The target is the DprA winged helix domain-containing protein from Arsenicicoccus.

Target sequence, possibly a single domain: MTASQPASWLGRDLPVLRAVEQLDLTEESTHDLTRVVERCGLPPADVSEALEVLQTLSALRLEQVGGQAPRVGRVTAIGSAMLAIQAESDLAS

Starting nanobody, numbered sequentially along the chain: QVQLVETGGGLVQPGGSLRLSCTASGFTDDFYLSNWVRQAPGKGLEWLSGINGNSGKTYYVDSVKGRFTISRDNAKNTLYLQMNSLQPDDTAVYFCARLTFSRSSGNIPLLYWGQGTQVTVSS

Backbone model:
């Protein structure tokens, strides 16, 4: 049994997940990393770390193409569920 | 001490059915998502289905919609996955995973895993 705790959830990972969700509304496929960075307004290194955490949580996938910077996959069903639960938690607080 | 324990795996013929169970103990979370995830031999983890522990809303990947059904029994603290129309490609170790949110952690999610149960679909 293993636990993972993303200590940066509220200030880094959640904003990045929300940014990808917003890009999904206007783009039909995967997203350029620079588009995600622009949308969330966080330092690129923080966005990269957030994306690794989000992929570990299965909220999205990073798609590697030939050793180039990865493309950012769309929010998965589990990512959408995480956003819904976060919203419920925020209202209860 | 939290714990997730999967049971119900085994050997089944193509087209067969199995029901997996995951019993949870020791959790004090306010909000959670319970999930089934599998790992086929030599492959990565594949998320299959989830259920919101508060609302009961269910989520599925397209590849299992119509064949797999997630459900729960709150009195028994048990999560289920009913798997029908099983095919050799469904062969994998199946894990129960719980994404928890707790007020004491500032609603920061934590992900807990069970030990897994083997499902083998073979003639």
């Amino acid at each position: 049994m293993t636990a993972s705790q993303p200590a940066s959830w509220l200030g880094r990972d959640l904003p990045v997940l929300r940014a990808v969700e917003q890009l999904d509304l206007t783009e039909e496929s995967t997203h350029d990393l620079t588009r995600v960075v622009e949308r969330c307004g966080l330092p690129p290194a923080d966005v990269s770390e957030a994306l690794e955490v989000l992929q570990t949580l299965s909220a999205l996938r990073l798609e590697q193409v030939g050793g180039q910077a990865p493309r950012v996959g769309r929010v998965t069903a589990i990512g959408s569920a995480m956003l819904a639960i976060q919203a419920e938690s925020d209202l209860a607080s | 001490q939290v714990q997730l324990v999967e049971t119900g795996g085994g050997l089944v013929q193509p087209g067969g059915s199995l029901r997996l169970s995951c019993t949870a103990s020791g959790f004090t979370d306010d909000f959670y998502l319970s999930n089934w995830v599998r790992q086929a031999p030599g492959k990565g983890l594949e998320w299959l289905s989830g259920i919101n522990g508060n609302s009961g809303k269910t989520y599925y990947v397209d590849s299992v919609k119509g064949r797999f059904t997630i459900s729960r029994d709150n009195a028994k603290n048990t999560l289920y996955l009913q798997m029908n129309s099983l095919q050799p490609d469904d062969t994998a170790v199946y894990f129960c995973a719980r994404l928890t949110f707790s007020r004491s952690s500032g609603n920061i999610p934590l992900l807990y895993w069970g030990q897994g149960t083997q499902v083998t679909v073979s003639s």

All structures and outcomes described here are predictions from a structural model, unverified by experiment.

The first step was F31V, in the binder's CDR1, and binding was presumably reduced. Phe31 had rested against the target's Glu88, Ser89 and Ala92. The variant could not be placed reliably, but valine was probably too short to cover that stretch of helix.

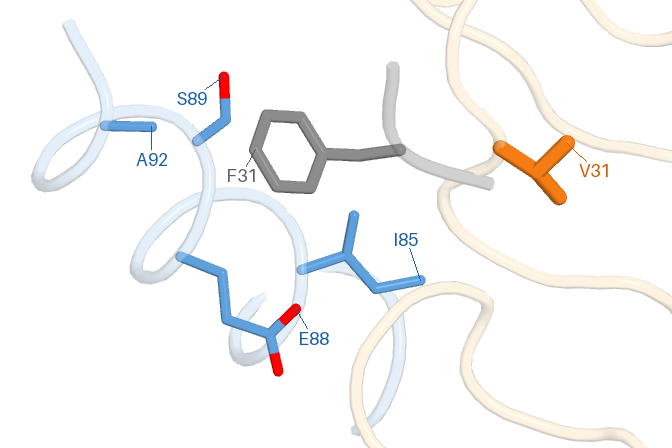
F31V overlaid on the earlier pose, with the old side chain in gray, the new one in orange, and target Ile85, Glu88, Ser89 and Ala92 in blue. Only one of the repeated predictions is pictured each time, with dashes for its possible hydrogen bonds; only those that persist from model to model count as bonds in the text.

With the starting design as the baseline, N54R+L111Q greatly raised predicted affinity. In CDR2, Arg54 only grazed target Glu88, as asparagine had, while in CDR3, Gln111 kept leucine's contact with target Leu57. The binder shifted: its Gly106 gained a backbone hydrogen bond with target Trp9, its Ile108 reached target Val53, and its Asn107 lost a bond to target Ser89. Charge attraction and a reseated CDR3 may both have helped, and the edits were carried forward together.

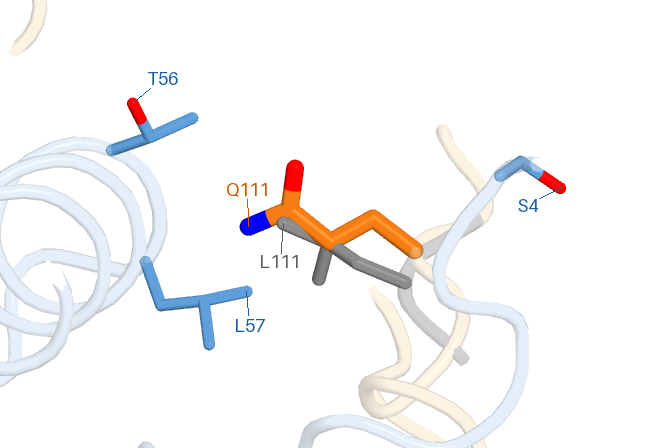
L111Q beside target Ser4, Thr56 and Leu57.

According to the prediction, the Y59N+I108K variant bound far worse than the best design so far. The binder's Tyr59 had touched target Ala81, and its Ile108 target Val53 and Leu57. No dependable pose emerged, though placing polar or charged groups against these nonpolar residues was a plausible cost.

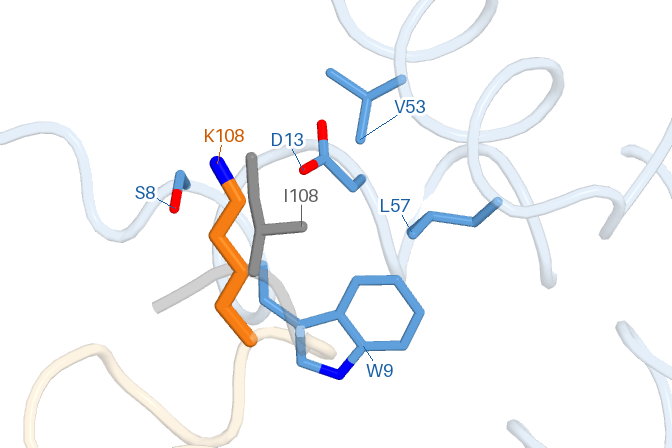
I108K near target Trp9, Asp13, Val53 and Leu57.

With N52T applied in CDR2, binding was presumably enhanced. Threonine kept the contact with target Ile85 but gave up asparagine's hydrogen bond to target Glu88, which the binder's Ser55 took over. Binder Tyr59 also reached target Ser80, and binder Phe101 target Trp9, suggesting a closer overall fit. This edit was kept.

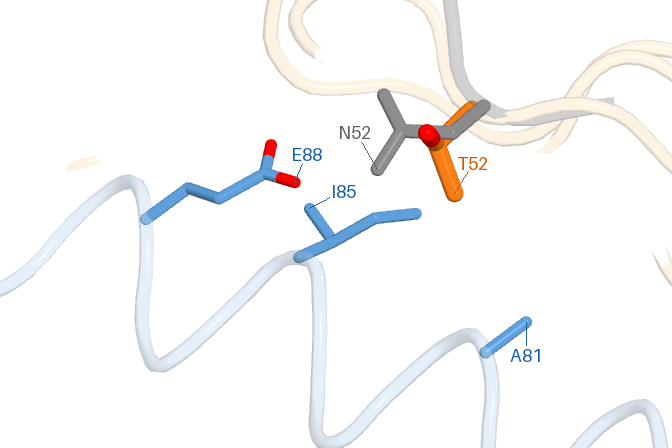
N52T beside target Ala81, Ile85 and Glu88.

Against this new baseline, I108S sharply lowered predicted affinity. In CDR3, Ile108 had nestled against target Val53 and Leu57 and shared a backbone hydrogen bond with target Pro6. Serine merely brushed target residues 7 to 9, so the loop had probably lost a hydrophobic anchor.

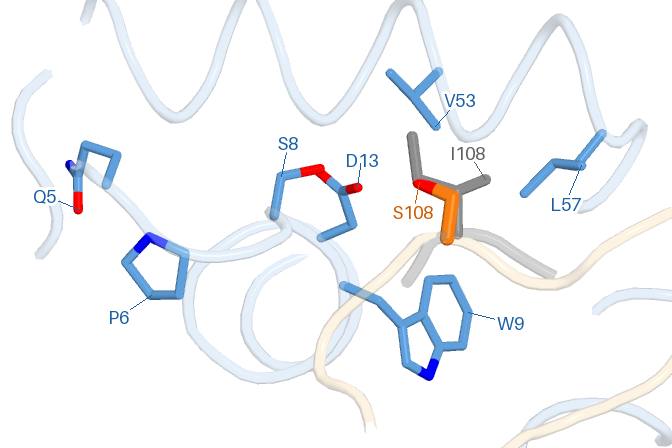
I108S among target Pro6, Trp9, Val53 and Leu57.

The I108S+P109L variant was predicted to bind far worse than the best design so far. Ser108 hardly reached the target, and Leu109 retained target Trp9 but lost proline's contact with Met82. As the binder moved, its Arg103 stopped packing against target Ala92 and its Gly106 lost the bond to Trp9. A neighboring leucine apparently could not replace the missing isoleucine.

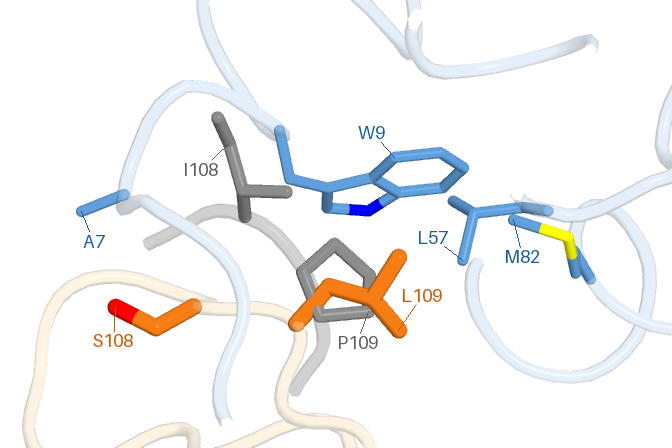
I108S+P109L near target Ala7, Trp9, Leu57 and Met82, with the old binder overlaid on the new pose.

With F101L+P109L applied in CDR3, binding was presumably reduced. Phe101 had bridged target Trp9, Met82 and Ile85, whereas Leu101 met only target Gln86, and Leu109 again touched just Trp9. The shifted binder gained a contact between its Tyr59 and target Ala77, but lost backbone bonds at Gly106 and Ile108 and packing at Arg103. Either edit could have unsettled the loop.

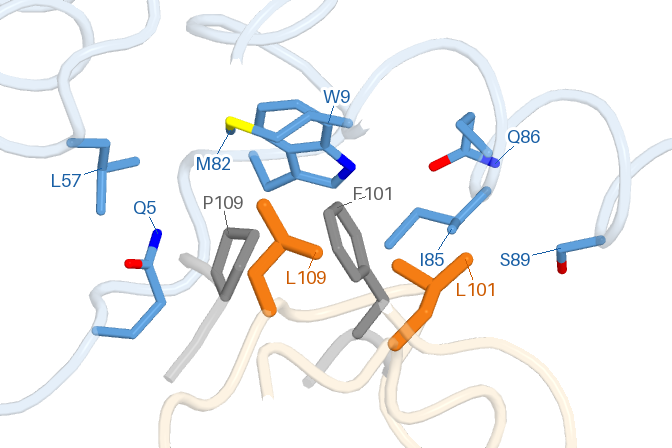
F101L+P109L among target Trp9, Met82, Ile85 and Gln86.

Relative to the best design so far, L33F in CDR1 greatly lowered computed affinity. Leucine had touched target Ala81, and phenylalanine added target Ile78 and Ile85. However, the binder lost the packing of Arg103 and the backbone bonds from Gly106 and Ile108 to target Trp9 and Pro6. The larger ring may have gained local contact at the expense of CDR3's fit.

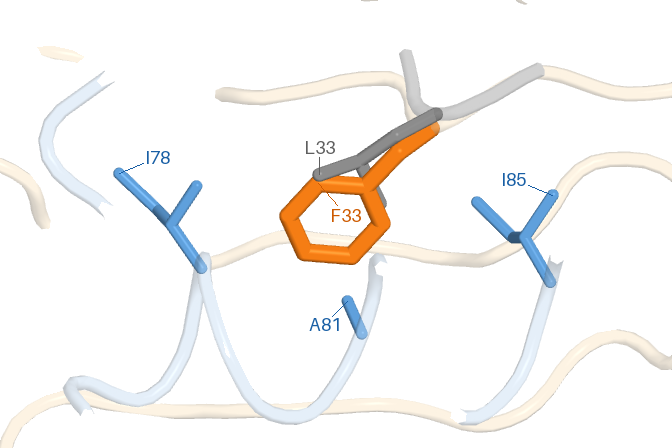
L33F against target Ile78, Ala81 and Ile85.

According to the prediction, L33V+N107H bound far worse than the best design so far. These edits shortened the side chain facing target Ala81 and put a ring in place of Asn107, which had lain against target Pro6 and bonded to its backbone. The variant's placement was uncertain, and neither edit could be singled out.

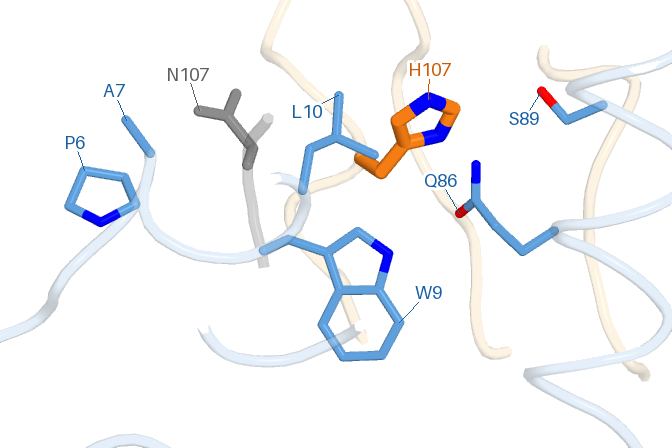
N107H overlaid on the earlier pose, near target Pro6, Trp9, Gln86 and Ser89.

With F31L applied, binding was presumably much reduced. Of phenylalanine's three target partners, leucine kept only Ser89. The binder's Asn107 gained hydrogen bonds to target Trp9 and Ser89, but its Phe101 and Gly106 lost their hold on Trp9, and its Arg103 no longer packed against target Ala92. Together with the valine result, this suggested that position 31 needed a broad aromatic face.

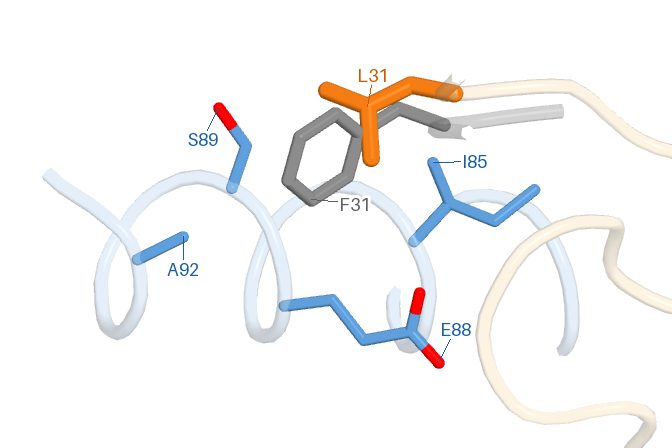
F31L beside target Ile85, Glu88, Ser89 and Ala92.

The next step, Y32M+R103T, put predicted affinity far below that of the best design so far. The binder's Tyr32 had only skimmed target Ile85, while its Arg103 had leaned on target Ala92 and hydrogen-bonded to its backbone. Losing arginine's reach might have mattered, but paired edits and an unreliable pose left the cause open.

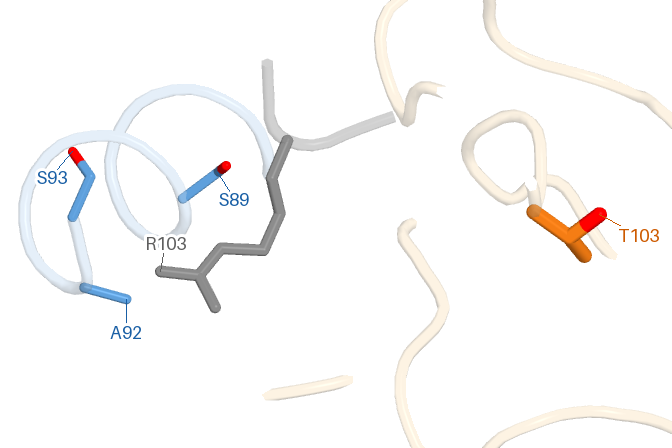
R103T overlaid on the earlier pose, near target Ser89, Ala92 and Ser93.

The L33M variant was modelled as binding far worse than the best design so far. Methionine touched target Ala81 just as leucine had, and binder Tyr59 gained target Ala77. These contacts did not explain the drop.

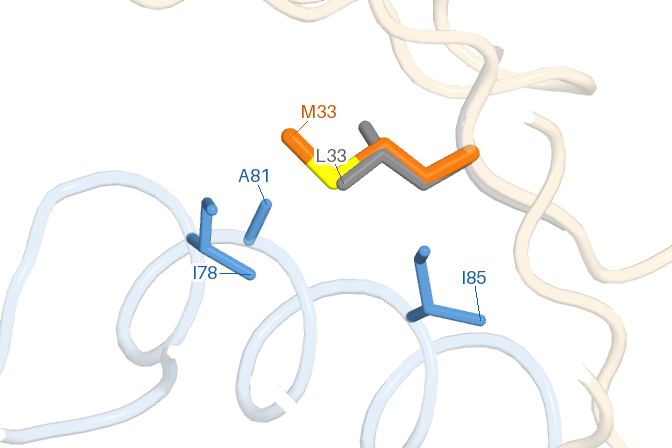
L33M against target Ile78, Ala81 and Ile85.

With S55R applied in CDR2, binding was presumably reduced. Serine had donated a hydrogen bond to target Glu88, whereas arginine simply lay against it. A small, well-placed hydroxyl seemed to be worth more here than an opposite charge on a long side chain.

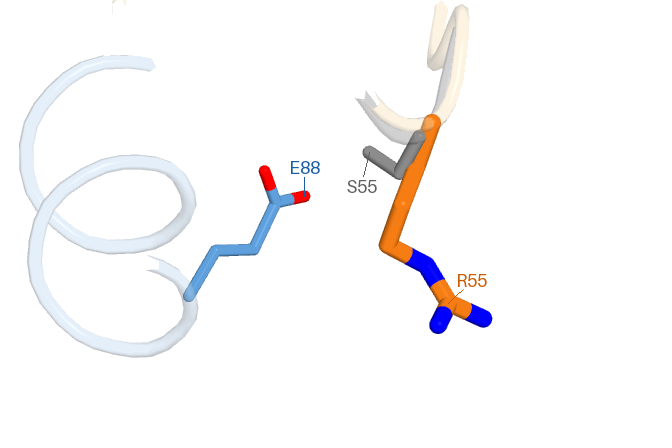
S55R beside target Glu88.

Compared with the best design so far, R54M sharply lowered expected affinity. Arg54 had lightly touched target Glu88 and Ala92, and methionine grazed Glu88 alone. So small a change in contact explained little. Attraction between arginine and glutamate, which needs no tight packing, may have been what was lost.

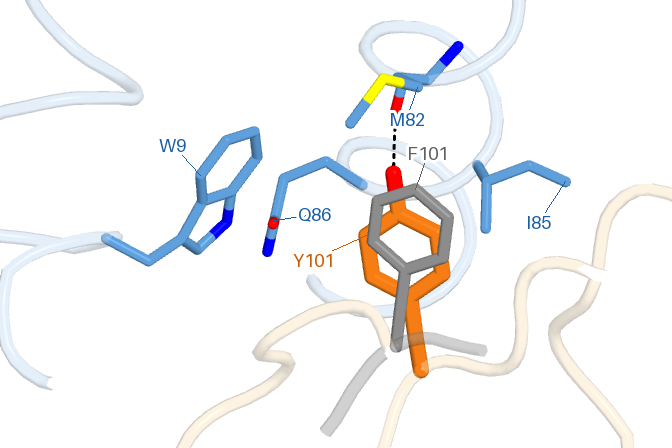
R54M near target Glu88 and Ala92.

According to the prediction, F101Y bound far worse than the best design so far. Tyrosine hydrogen-bonded to the backbone of target Met82 and lay against Ile85 and Gln86, but no longer packed with Trp9 or Met82. The binder also lost backbone bonds at Gly106 and Ile108 and packing at Arg103. Accommodating the hydroxyl probably drew the ring out of its hydrophobic seat.

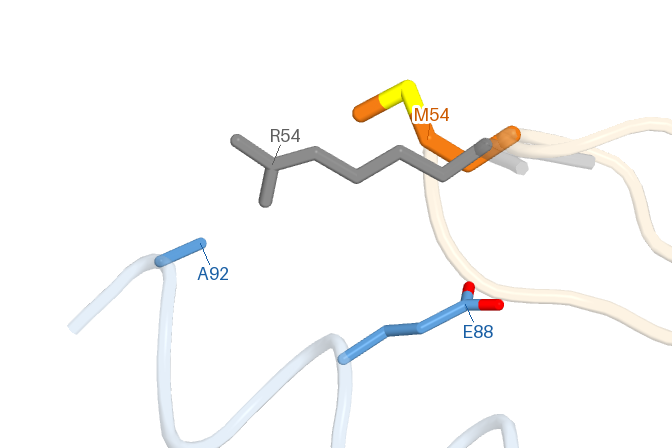
F101Y among target Trp9, Met82, Ile85 and Gln86.

With L33V+F101V applied, binding was presumably much weaker. Val33 still touched target Ala81, but Val101 kept only target Ile85. The binder's framework Trp47 lost target Ala77, its Tyr59 lost target Ser80, and its Ile108 lost the bond to target Pro6. Two smaller side chains likely left the interface underfilled.

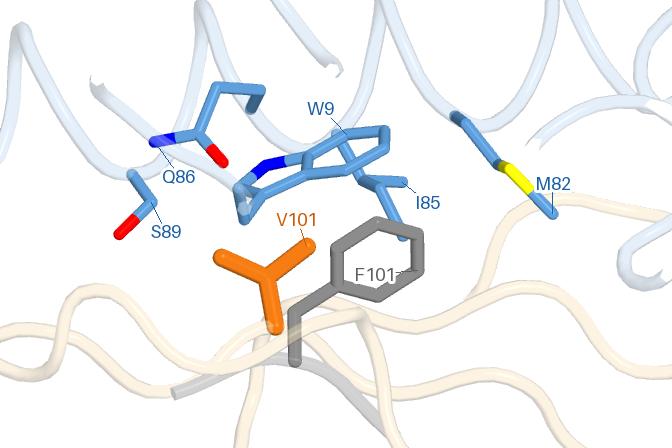
F101V near target Trp9, Met82 and Ile85.

Against the best design so far, F101W+I108V greatly lowered predicted affinity. Trp101 kept target Met82 and Ile85 and hydrogen-bonded to Gln86, but lost Trp9. Val108 left target Val53 and Leu57 for Pro6, Trp9 and Leu10. In the altered pose, binder Asn107 bonded to target Gln86 and Ser89, while the binder's Gly106 bond to Trp9 and its Arg103 packing disappeared. The added hydrogen bonds apparently could not compensate for the displaced anchors.

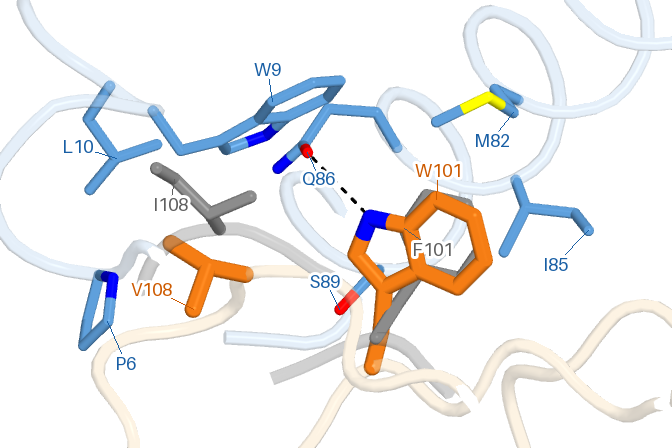
F101W+I108V near target Pro6, Trp9, Met82 and Gln86, with the old binder overlaid on the new pose.

The G106R variant was predicted to bind about as well as the best design so far. Arginine preserved glycine's backbone hydrogen bonds with target Ser8 and Trp9, although binder Ile108 lost target Leu57. This CDR3 position probably tolerated the bulk because it bound through its main chain. The edit was not kept.

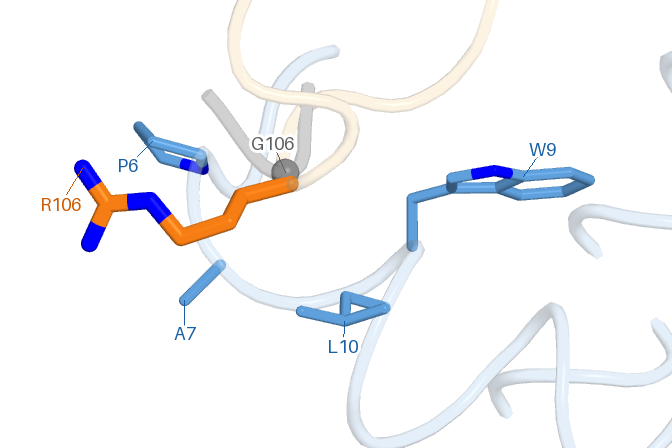
G106R beside target Pro6, Ala7, Trp9 and Leu10.

The best design overall carried N52T+N54R+L111Q. It was predicted to bind far better than the start, and its interface was modelled with moderate confidence.

Final sequence: QVQLVETGGGLVQPGGSLRLSCTASGFTDDFYLSNWVRQAPGKGLEWLSGITGRSGKTYYVDSVKGRFTISRDNAKNTLYLQMNSLQPDDTAVYFCARLTFSRSSGNIPLQYWGQGTQVTVSS

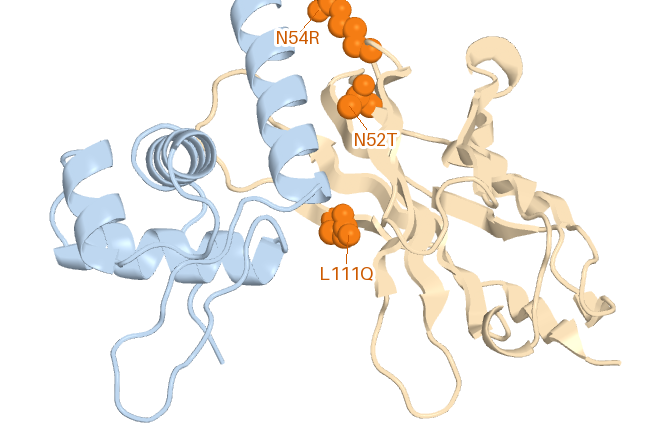
The final complex, with the target in pale blue, the binder in pale orange, and the side chains from N52T+N54R+L111Q as orange spheres.

The predictions favored a binder that covered the target helix from Ala77 to Ala92 with closely fitted hydrophobic side chains. On the binder, that meant phenylalanine at 31 and 101 and leucine at 33, supported by Trp47, Tyr59 and Leu99. In CDR3, they favored Ile108 against target Val53 and Leu57, and a loop shape that preserved backbone bonds to target Pro6, Ser8 and Trp9. The binder's Arg103, Asn107, Pro109 and Gln111 belonged to that arrangement, though none was varied alone. Around target Glu88, the preferred CDR2 had threonine at 52, a positive charge at 54 and a small hydrogen-bond donor at 55.

The predictions argued against aliphatic replacements at binder position 31, longer or bulkier residues at 33, a hydroxyl on the ring at 101, and polar residues at 108. They also disfavored new local contacts that came at the cost of CDR3's backbone pairing with the target.